Side-chain edits in a minibinder against a Streptomyces AraC-type regulator

The target was a Streptomyces protein annotated as a transcription regulator HTH AraC-type ligand binding domain-containing protein, possibly represented here by a single domain.

Target sequence: MLLLDTATVPRADRAEAFHHALTHASVPNRIVHEEPGTGIQARMDLWRIGALDLFTSHNTGFKLTRTARHVRQESRPIVAVALQNRGVGRAEIDGKHGLVGPDDVYLFNEMTPREFGWTGKGAAQAILIDFDRLGLPMEILRNTTFRLRRCLIW

Starting sequence of the 79-residue minibinder: HKTRKEIARIKPAVLLRIVRRFGKDMPGATKKEAKAMLDFLIAIFKAIKADPAFVENDDSKEVARLLKKYKKEIDARPN

Computed backbone of the complex, before any changes:
Amino acid sequence: MLLLDTATVPRADRAEAFHHALTHASVPNRIVHEEPGTGIQARMDLWRIGALDLFTSHNTGFKLTRTARHVRQESRPIVAVALQNRGVGRAEIDGKHGLVGPDDVYLFNEMTPREFGWTGKGAAQAILIDFDRLGLPMEILRNTTFRLRRCLIW
Amino acid sequence: HKTRKEIARIKPAVLLRIVRRFGKDMPGATKKEAKAMLDFLIAIFKAIKADPAFVENDDSKEVARLLKKYKKEIDARPN
């Protein structure tokens, strides 16, 4: 299902539409665009199949910040398996930085503050699921940030 | 601390649980929706296998079996 196509959104409204679409697909985050005036382009699709969400996005440069306040206000044990399709994602968790290149798979969760984004046009896909529905020990959830270790410096 | 082998096992283990949940939930989806999710699960598994750290194990074998099974089931569904 189409969630957002900025081609049908007035340029002045695109930043807000982008923010609302991302919030609807997952959780609240702070979004900063590389070119907020006239440079925002995005296409987002969301597929919901029971407990599984498939989110896809093709968009211009941005940075997403999930703050400690966001986590406190809406704490959900969501785990994601993500694939970078285009561009290089820049991730930061606990002061550690990492790069996610094209066709890299990484795990993250929405209970840990983080930053993620890219410059220029990029694309990514993710499956999101409530971790409680996976039947795995909570230790696996904590290790999602450890999973990013090979992509992080420090 | 996790060794490199222990870290490499996490991705197939998580993917297996997601693929099993997909198998449970996909009968309630349209063919188009189920195919979109399946195609992505296949892409994730291909990317996991392409990682130099990947070592085949029971979880990755079961992922392969289930993805093949579900592809056949979905392809057979009426539109």

All structures and outcomes were computed rather than measured, so each statement about binding is a prediction drawn from a modelled interface.

The first step changed binder Ala29 to Pro and Glu33 to Tyr, and predicted binding was weaker. Ala29, in a loop, had rested against target Ile49, and Glu33, in the second helix, against target Trp47 and Ile49. The variant could not be placed reliably. A stiffened loop or a bulky ring may have disturbed this patch, but the two effects were not separable.

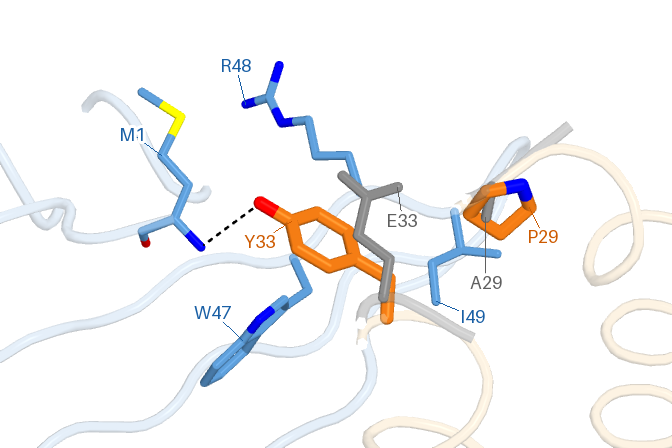
Binder Ala29 to Pro and Glu33 to Tyr near target Trp47 and Ile49, with old side chains in gray, new ones in orange and target residues in blue. These views use one predicted model apiece and draw its polar contacts as dashes; the text goes by what most predictions agree on, which may be fewer bonds.

Changing Ile10 to Gln and Phe40 to Asp in the starting design was predicted to weaken binding. Ile10 had only grazed the target, whereas Phe40 had covered a largely nonpolar surface including target Leu54, Leu83 and Ile127. No dependable complex emerged. A short carboxylate would plausibly suit that surface poorly, although Gln10 may have contributed.

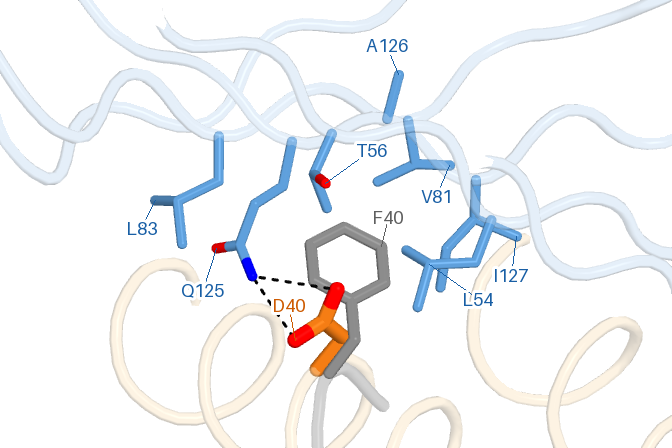
Binder Phe40 to Asp beside target Leu54, Leu83, Gln125 and Ile127.

With binder Asp25 to Gln, the design came out far behind in the prediction. Asp25, in the first helix, had lain against target Ile49 and Gly50 and hydrogen-bonded to the backbone of target Ala51. The variant's placement was uncertain, but a longer, neutral side chain may have been unable to reproduce this close fit.

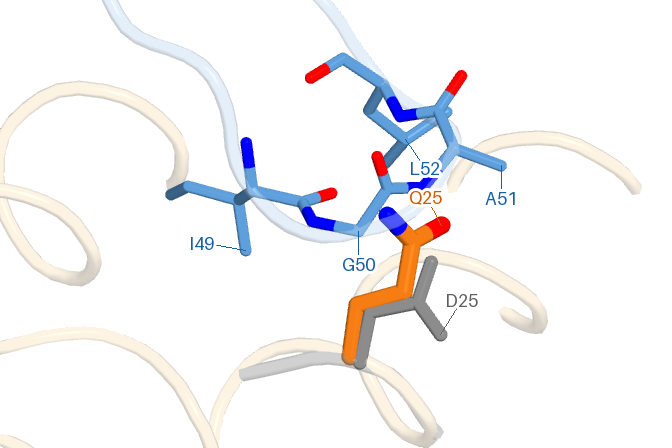
Binder Asp25 to Gln, overlaid on the earlier pose, with target Ile49, Gly50 and Ala51.

The edit of binder Arg17 to Val was predicted to strengthen binding, and this design became the incumbent. Arginine had reached from the first helix to target Leu134 and Leu136, while valine merely brushed Leu134. Since contact diminished, the benefit may have come from withdrawing a flexible, charged group from nonpolar surroundings.

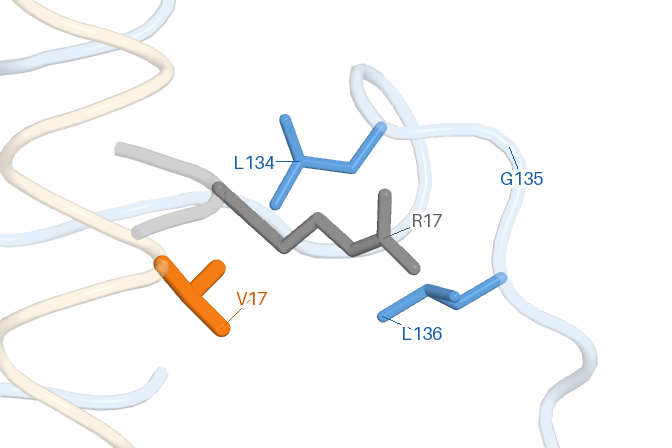
Binder Arg17 to Val near target Leu134 and Leu136.

On this new background, binder Met37 to Phe had a large negative predicted effect. Methionine had extended from the second helix among target Ile49, Leu52, Leu54 and Ile127, and the variant found no convincing position. Both residues are hydrophobic, so the likely difficulty was shape, as a rigid ring cannot bend into a space as methionine can.

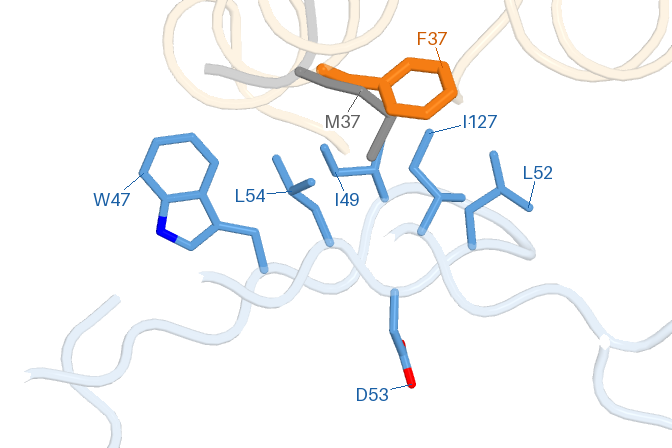
Binder Met37 to Phe among target Ile49, Leu52, Leu54 and Ile127.

The next step combined binder Lys11 to Ala with Asp25 to Ser, and predicted binding was much weaker. Both original residues had hydrogen-bonded to the target backbone, Lys11 at target Val105 and Asp25 at target Ala51. Losing these bonds could have loosened the first helix, though the modelled complex was too uncertain to show it.

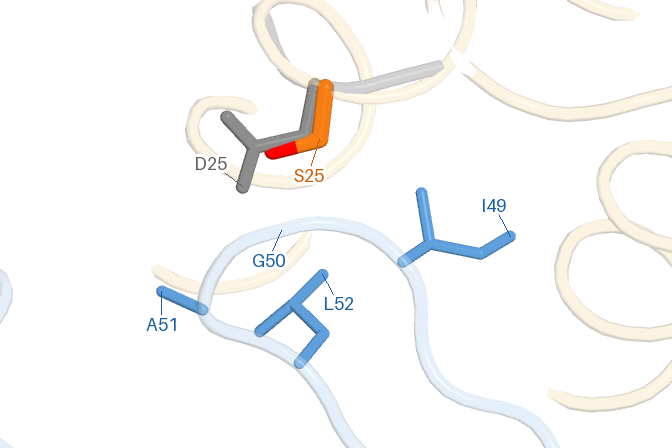
Binder Asp25 to Ser, overlaid on the earlier pose, with target Ile49, Gly50 and Ala51.

Pairing binder Asp25 to Ser with Lys32 to Phe left the design far behind the incumbent in the prediction. Lys32, in the second helix, had leaned on target Trp47, and the new contacts could not be established. Serine was never tested alone, but its two appearances, together with the glutamine variant, suggested a preference for aspartate at position 25.

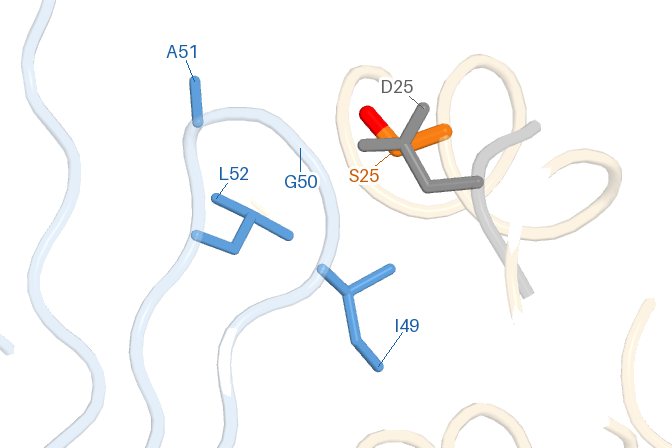
Binder Asp25 to Ser beside target Ile49, Gly50, Ala51 and Leu52.

Binder Thr3 to Tyr left predicted binding essentially unchanged, and the edit was not kept. Threonine, in the N-terminal loop, had touched target Arg150, whereas tyrosine found no lasting partner. Elsewhere, binder Ile48 came against target Val105. These changes may have offset each other or simply mattered little.

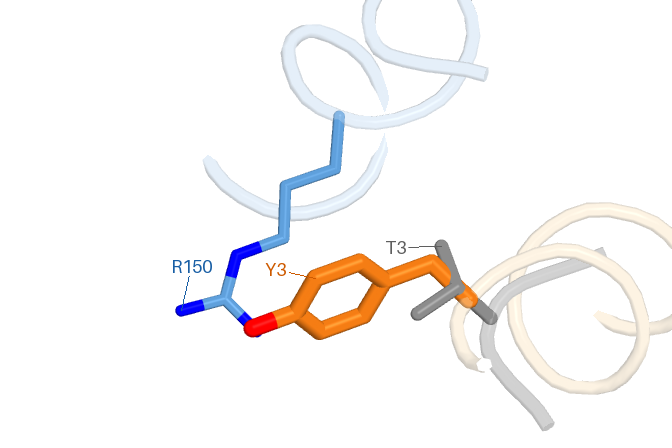
Binder Thr3 to Tyr near target Arg150.

For binder Ile18 to Leu, the predicted effect was negative. This first-helix position kept its contacts with target Val81 and Ile127 but exchanged target Leu52 for Ile129, and binder Phe22 also lost touch with Leu52. Moving the side chain's branch point was apparently enough to unsettle the packing around that target leucine.

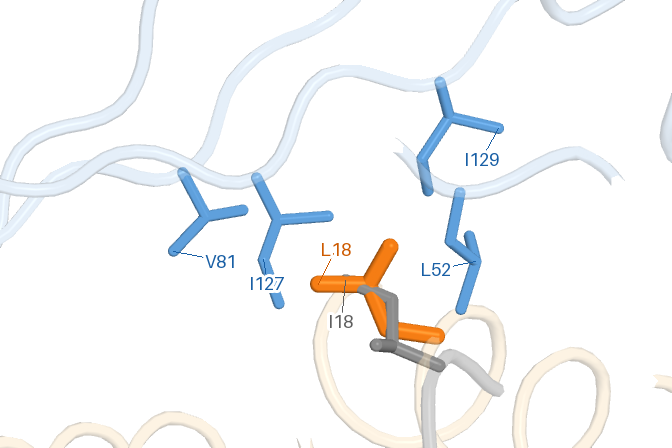
Binder Ile18 to Leu among target Leu52, Val81, Ile127 and Ile129.

Binder Arg21 to Gly was predicted to weaken binding. Arginine had lain along target Ala51, Leu52 and Leu134 and hydrogen-bonded to the backbone of target Arg133; glycine made only faint contact. The binder shifted, bringing its Val14 against target Thr144 and breaking the bond between its Asp25 and target Ala51. Lost packing and glycine's poor helix propensity were both plausible causes.

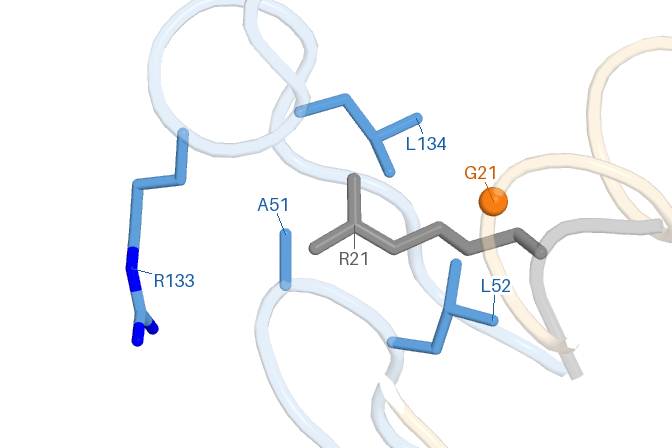
Binder Arg21 to Gly near target Ala51, Leu52, Arg133 and Leu134.

With binder Leu41 to Ala, predicted binding was much stronger, and the variant became the incumbent. Leucine had pressed from the second helix against target Ile127, which alanine scarcely reached. New contacts formed elsewhere, with binder Val14, Met37 and Ile48 meeting target Leu107, Asp53 and Val105, respectively. The leucine may have acted as a wedge, whose removal let both helices settle onto the target.

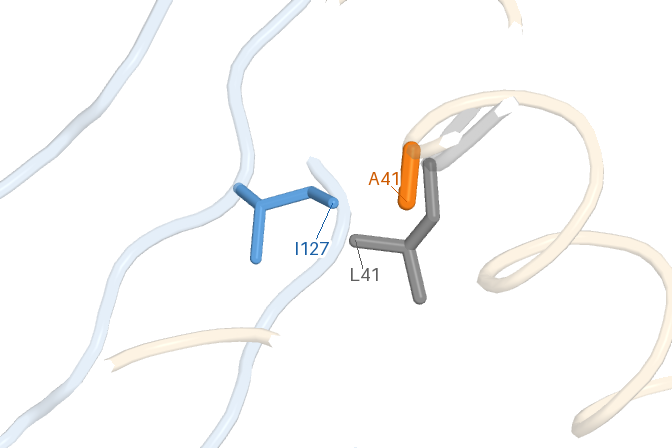
Binder Leu41 to Ala beside target Ile127.

Binder Val17 to Arg, which restored the starting residue, came out far behind in the prediction. Valine had lightly touched target Ile129 and Phe131, while arginine lay against target Leu136. Binder Ile18 lost target Ile129, binder Met37 lost target Asp53, and binder Arg21 now sat near the like-charged target Arg133. Arginine at position 17 thus seemed to cost more across the interface than its own contact repaid.

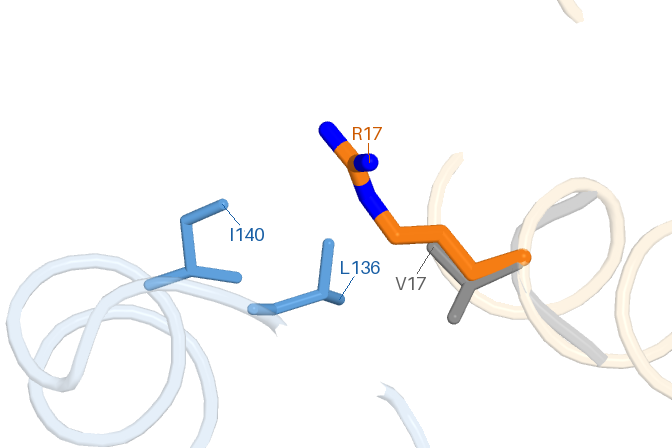
Binder Val17 to Arg, with the old binder overlaid on the new pose, near target Leu136 and Ile140.

Changing binder Arg21 to Gln was predicted to weaken binding greatly. Glutamine met the same target residues as arginine, namely Ala51, Leu52, Ile129 and Leu134, so the contacts did not explain the result. Arginine's length or charge may have mattered, since glycine and glutamine both lack them.

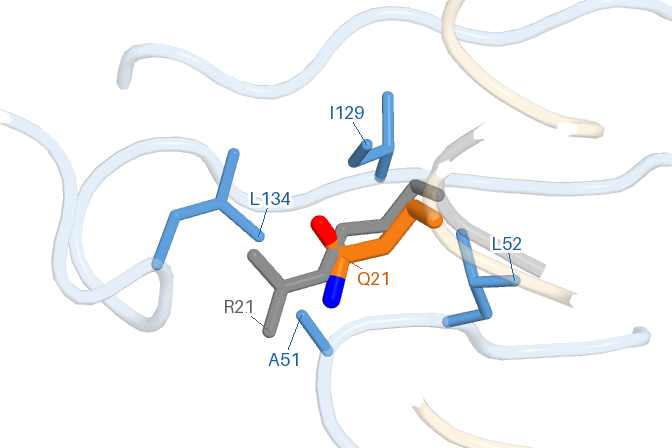
Binder Arg21 to Gln with target Ala51, Leu52, Ile129 and Leu134.

The predicted effect of binder Lys11 to Phe was strongly negative. The ring spread over target Val105 through Leu107 and Phe146 through Leu148, and binder Lys2, Ile7 and Ile10 gained contact with target Phe146. However, lysine's hydrogen bond to the target Val105 backbone disappeared, as did the contacts of binder Met37 with target Asp53 and binder Ile48 with target Val105. The broader packing apparently could not compensate.

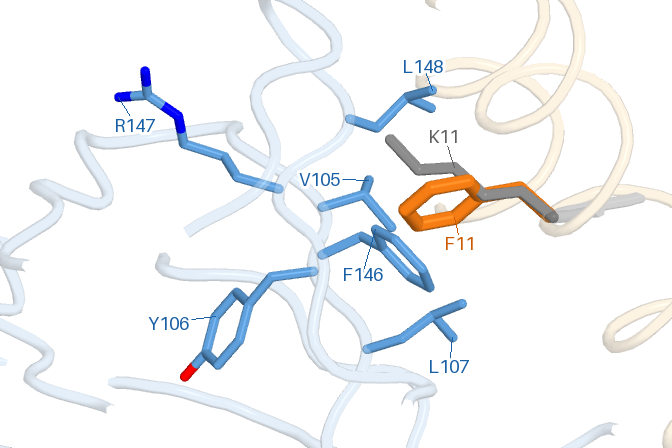
Binder Lys11 to Phe, with the old binder overlaid on the new pose, near target Val105, Leu107 and Phe146.

A step combining binder Ile7 to Val with Phe40 to Arg came out ahead in the prediction, and both edits were kept. Ile7, in the first helix, had rested on target Trp154, whereas valine only skimmed target Leu152. Arg40 gave up target Leu83 and Ala126 but stayed against Leu54, Gln125 and Ile127, adding a hydrogen bond to Gln125. Its aliphatic stem may have partly replaced the ring while its tip found a polar partner, although neither edit was isolated.

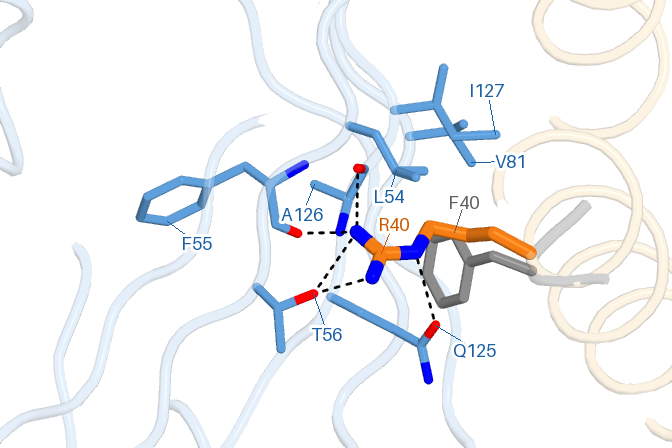
Binder Phe40 to Arg beside target Leu54, Gln125 and Ile127.

Binder Met37 to Tyr together with Arg40 to Glu made predicted binding much weaker than that of the new incumbent. Both original residues had contacted target Leu54 and Ile127, and no trustworthy arrangement was found for the variant. The result echoed the earlier steps with a ring at position 37 or an acid at position 40, and either edit could have been responsible.

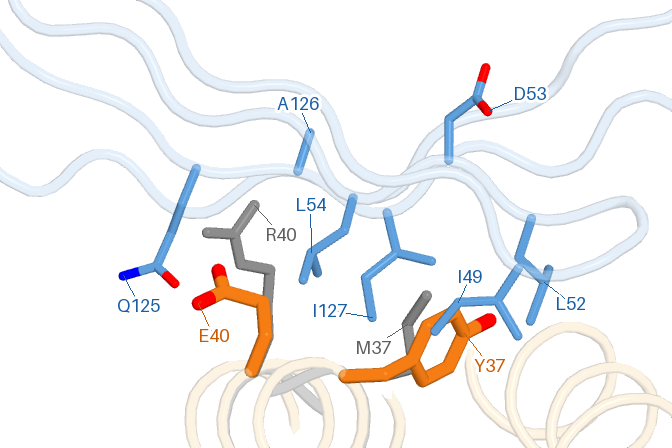
Binder Met37 to Tyr and Arg40 to Glu, overlaid on the earlier pose, with target Leu52, Leu54, Gln125 and Ile127.

The best design overall carried Ile7 to Val, Arg17 to Val, Phe40 to Arg and Leu41 to Ala. Its interface was modelled with confidence, and its predicted binding was much stronger than that of the starting design.

Final sequence: HKTRKEVARIKPAVLLVIVRRFGKDMPGATKKEAKAMLDRAIAIFKAIKADPAFVENDDSKEVARLLKKYKKEIDARPN

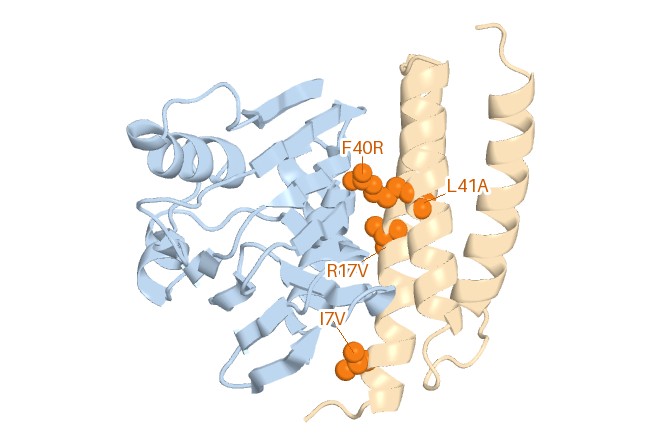
The final complex, with the target in pale blue, the binder in pale orange and side chains that differ from the start as orange spheres.

Taken together, the predictions favored two helices fitted closely to the target's nonpolar strands around Ile49, Leu52, Leu54, Val81 and Ile127. Binder Ile18 and Met37 were central to this packing, with a beta-branched side chain preferred at the former and a flexible one at the latter; Phe22 and Ile44 also took part but were never varied. Around this core, the predictions favored binder Lys11 and Asp25, both hydrogen-bonded to the target backbone, and a long, basic arginine at position 21. Arginine at position 40, bonded to target Gln125, was favored in the company of binder Val7.

Smaller nonpolar residues were preferred at binder positions 17 and 41, even though they touched the target less. The predictions argued against aromatic rings at positions 11 and 37 and against replacing Arg21 or Asp25. On the less certain evidence of paired edits, they also disfavored an acid at position 40 and the combination of Pro29 with Tyr33.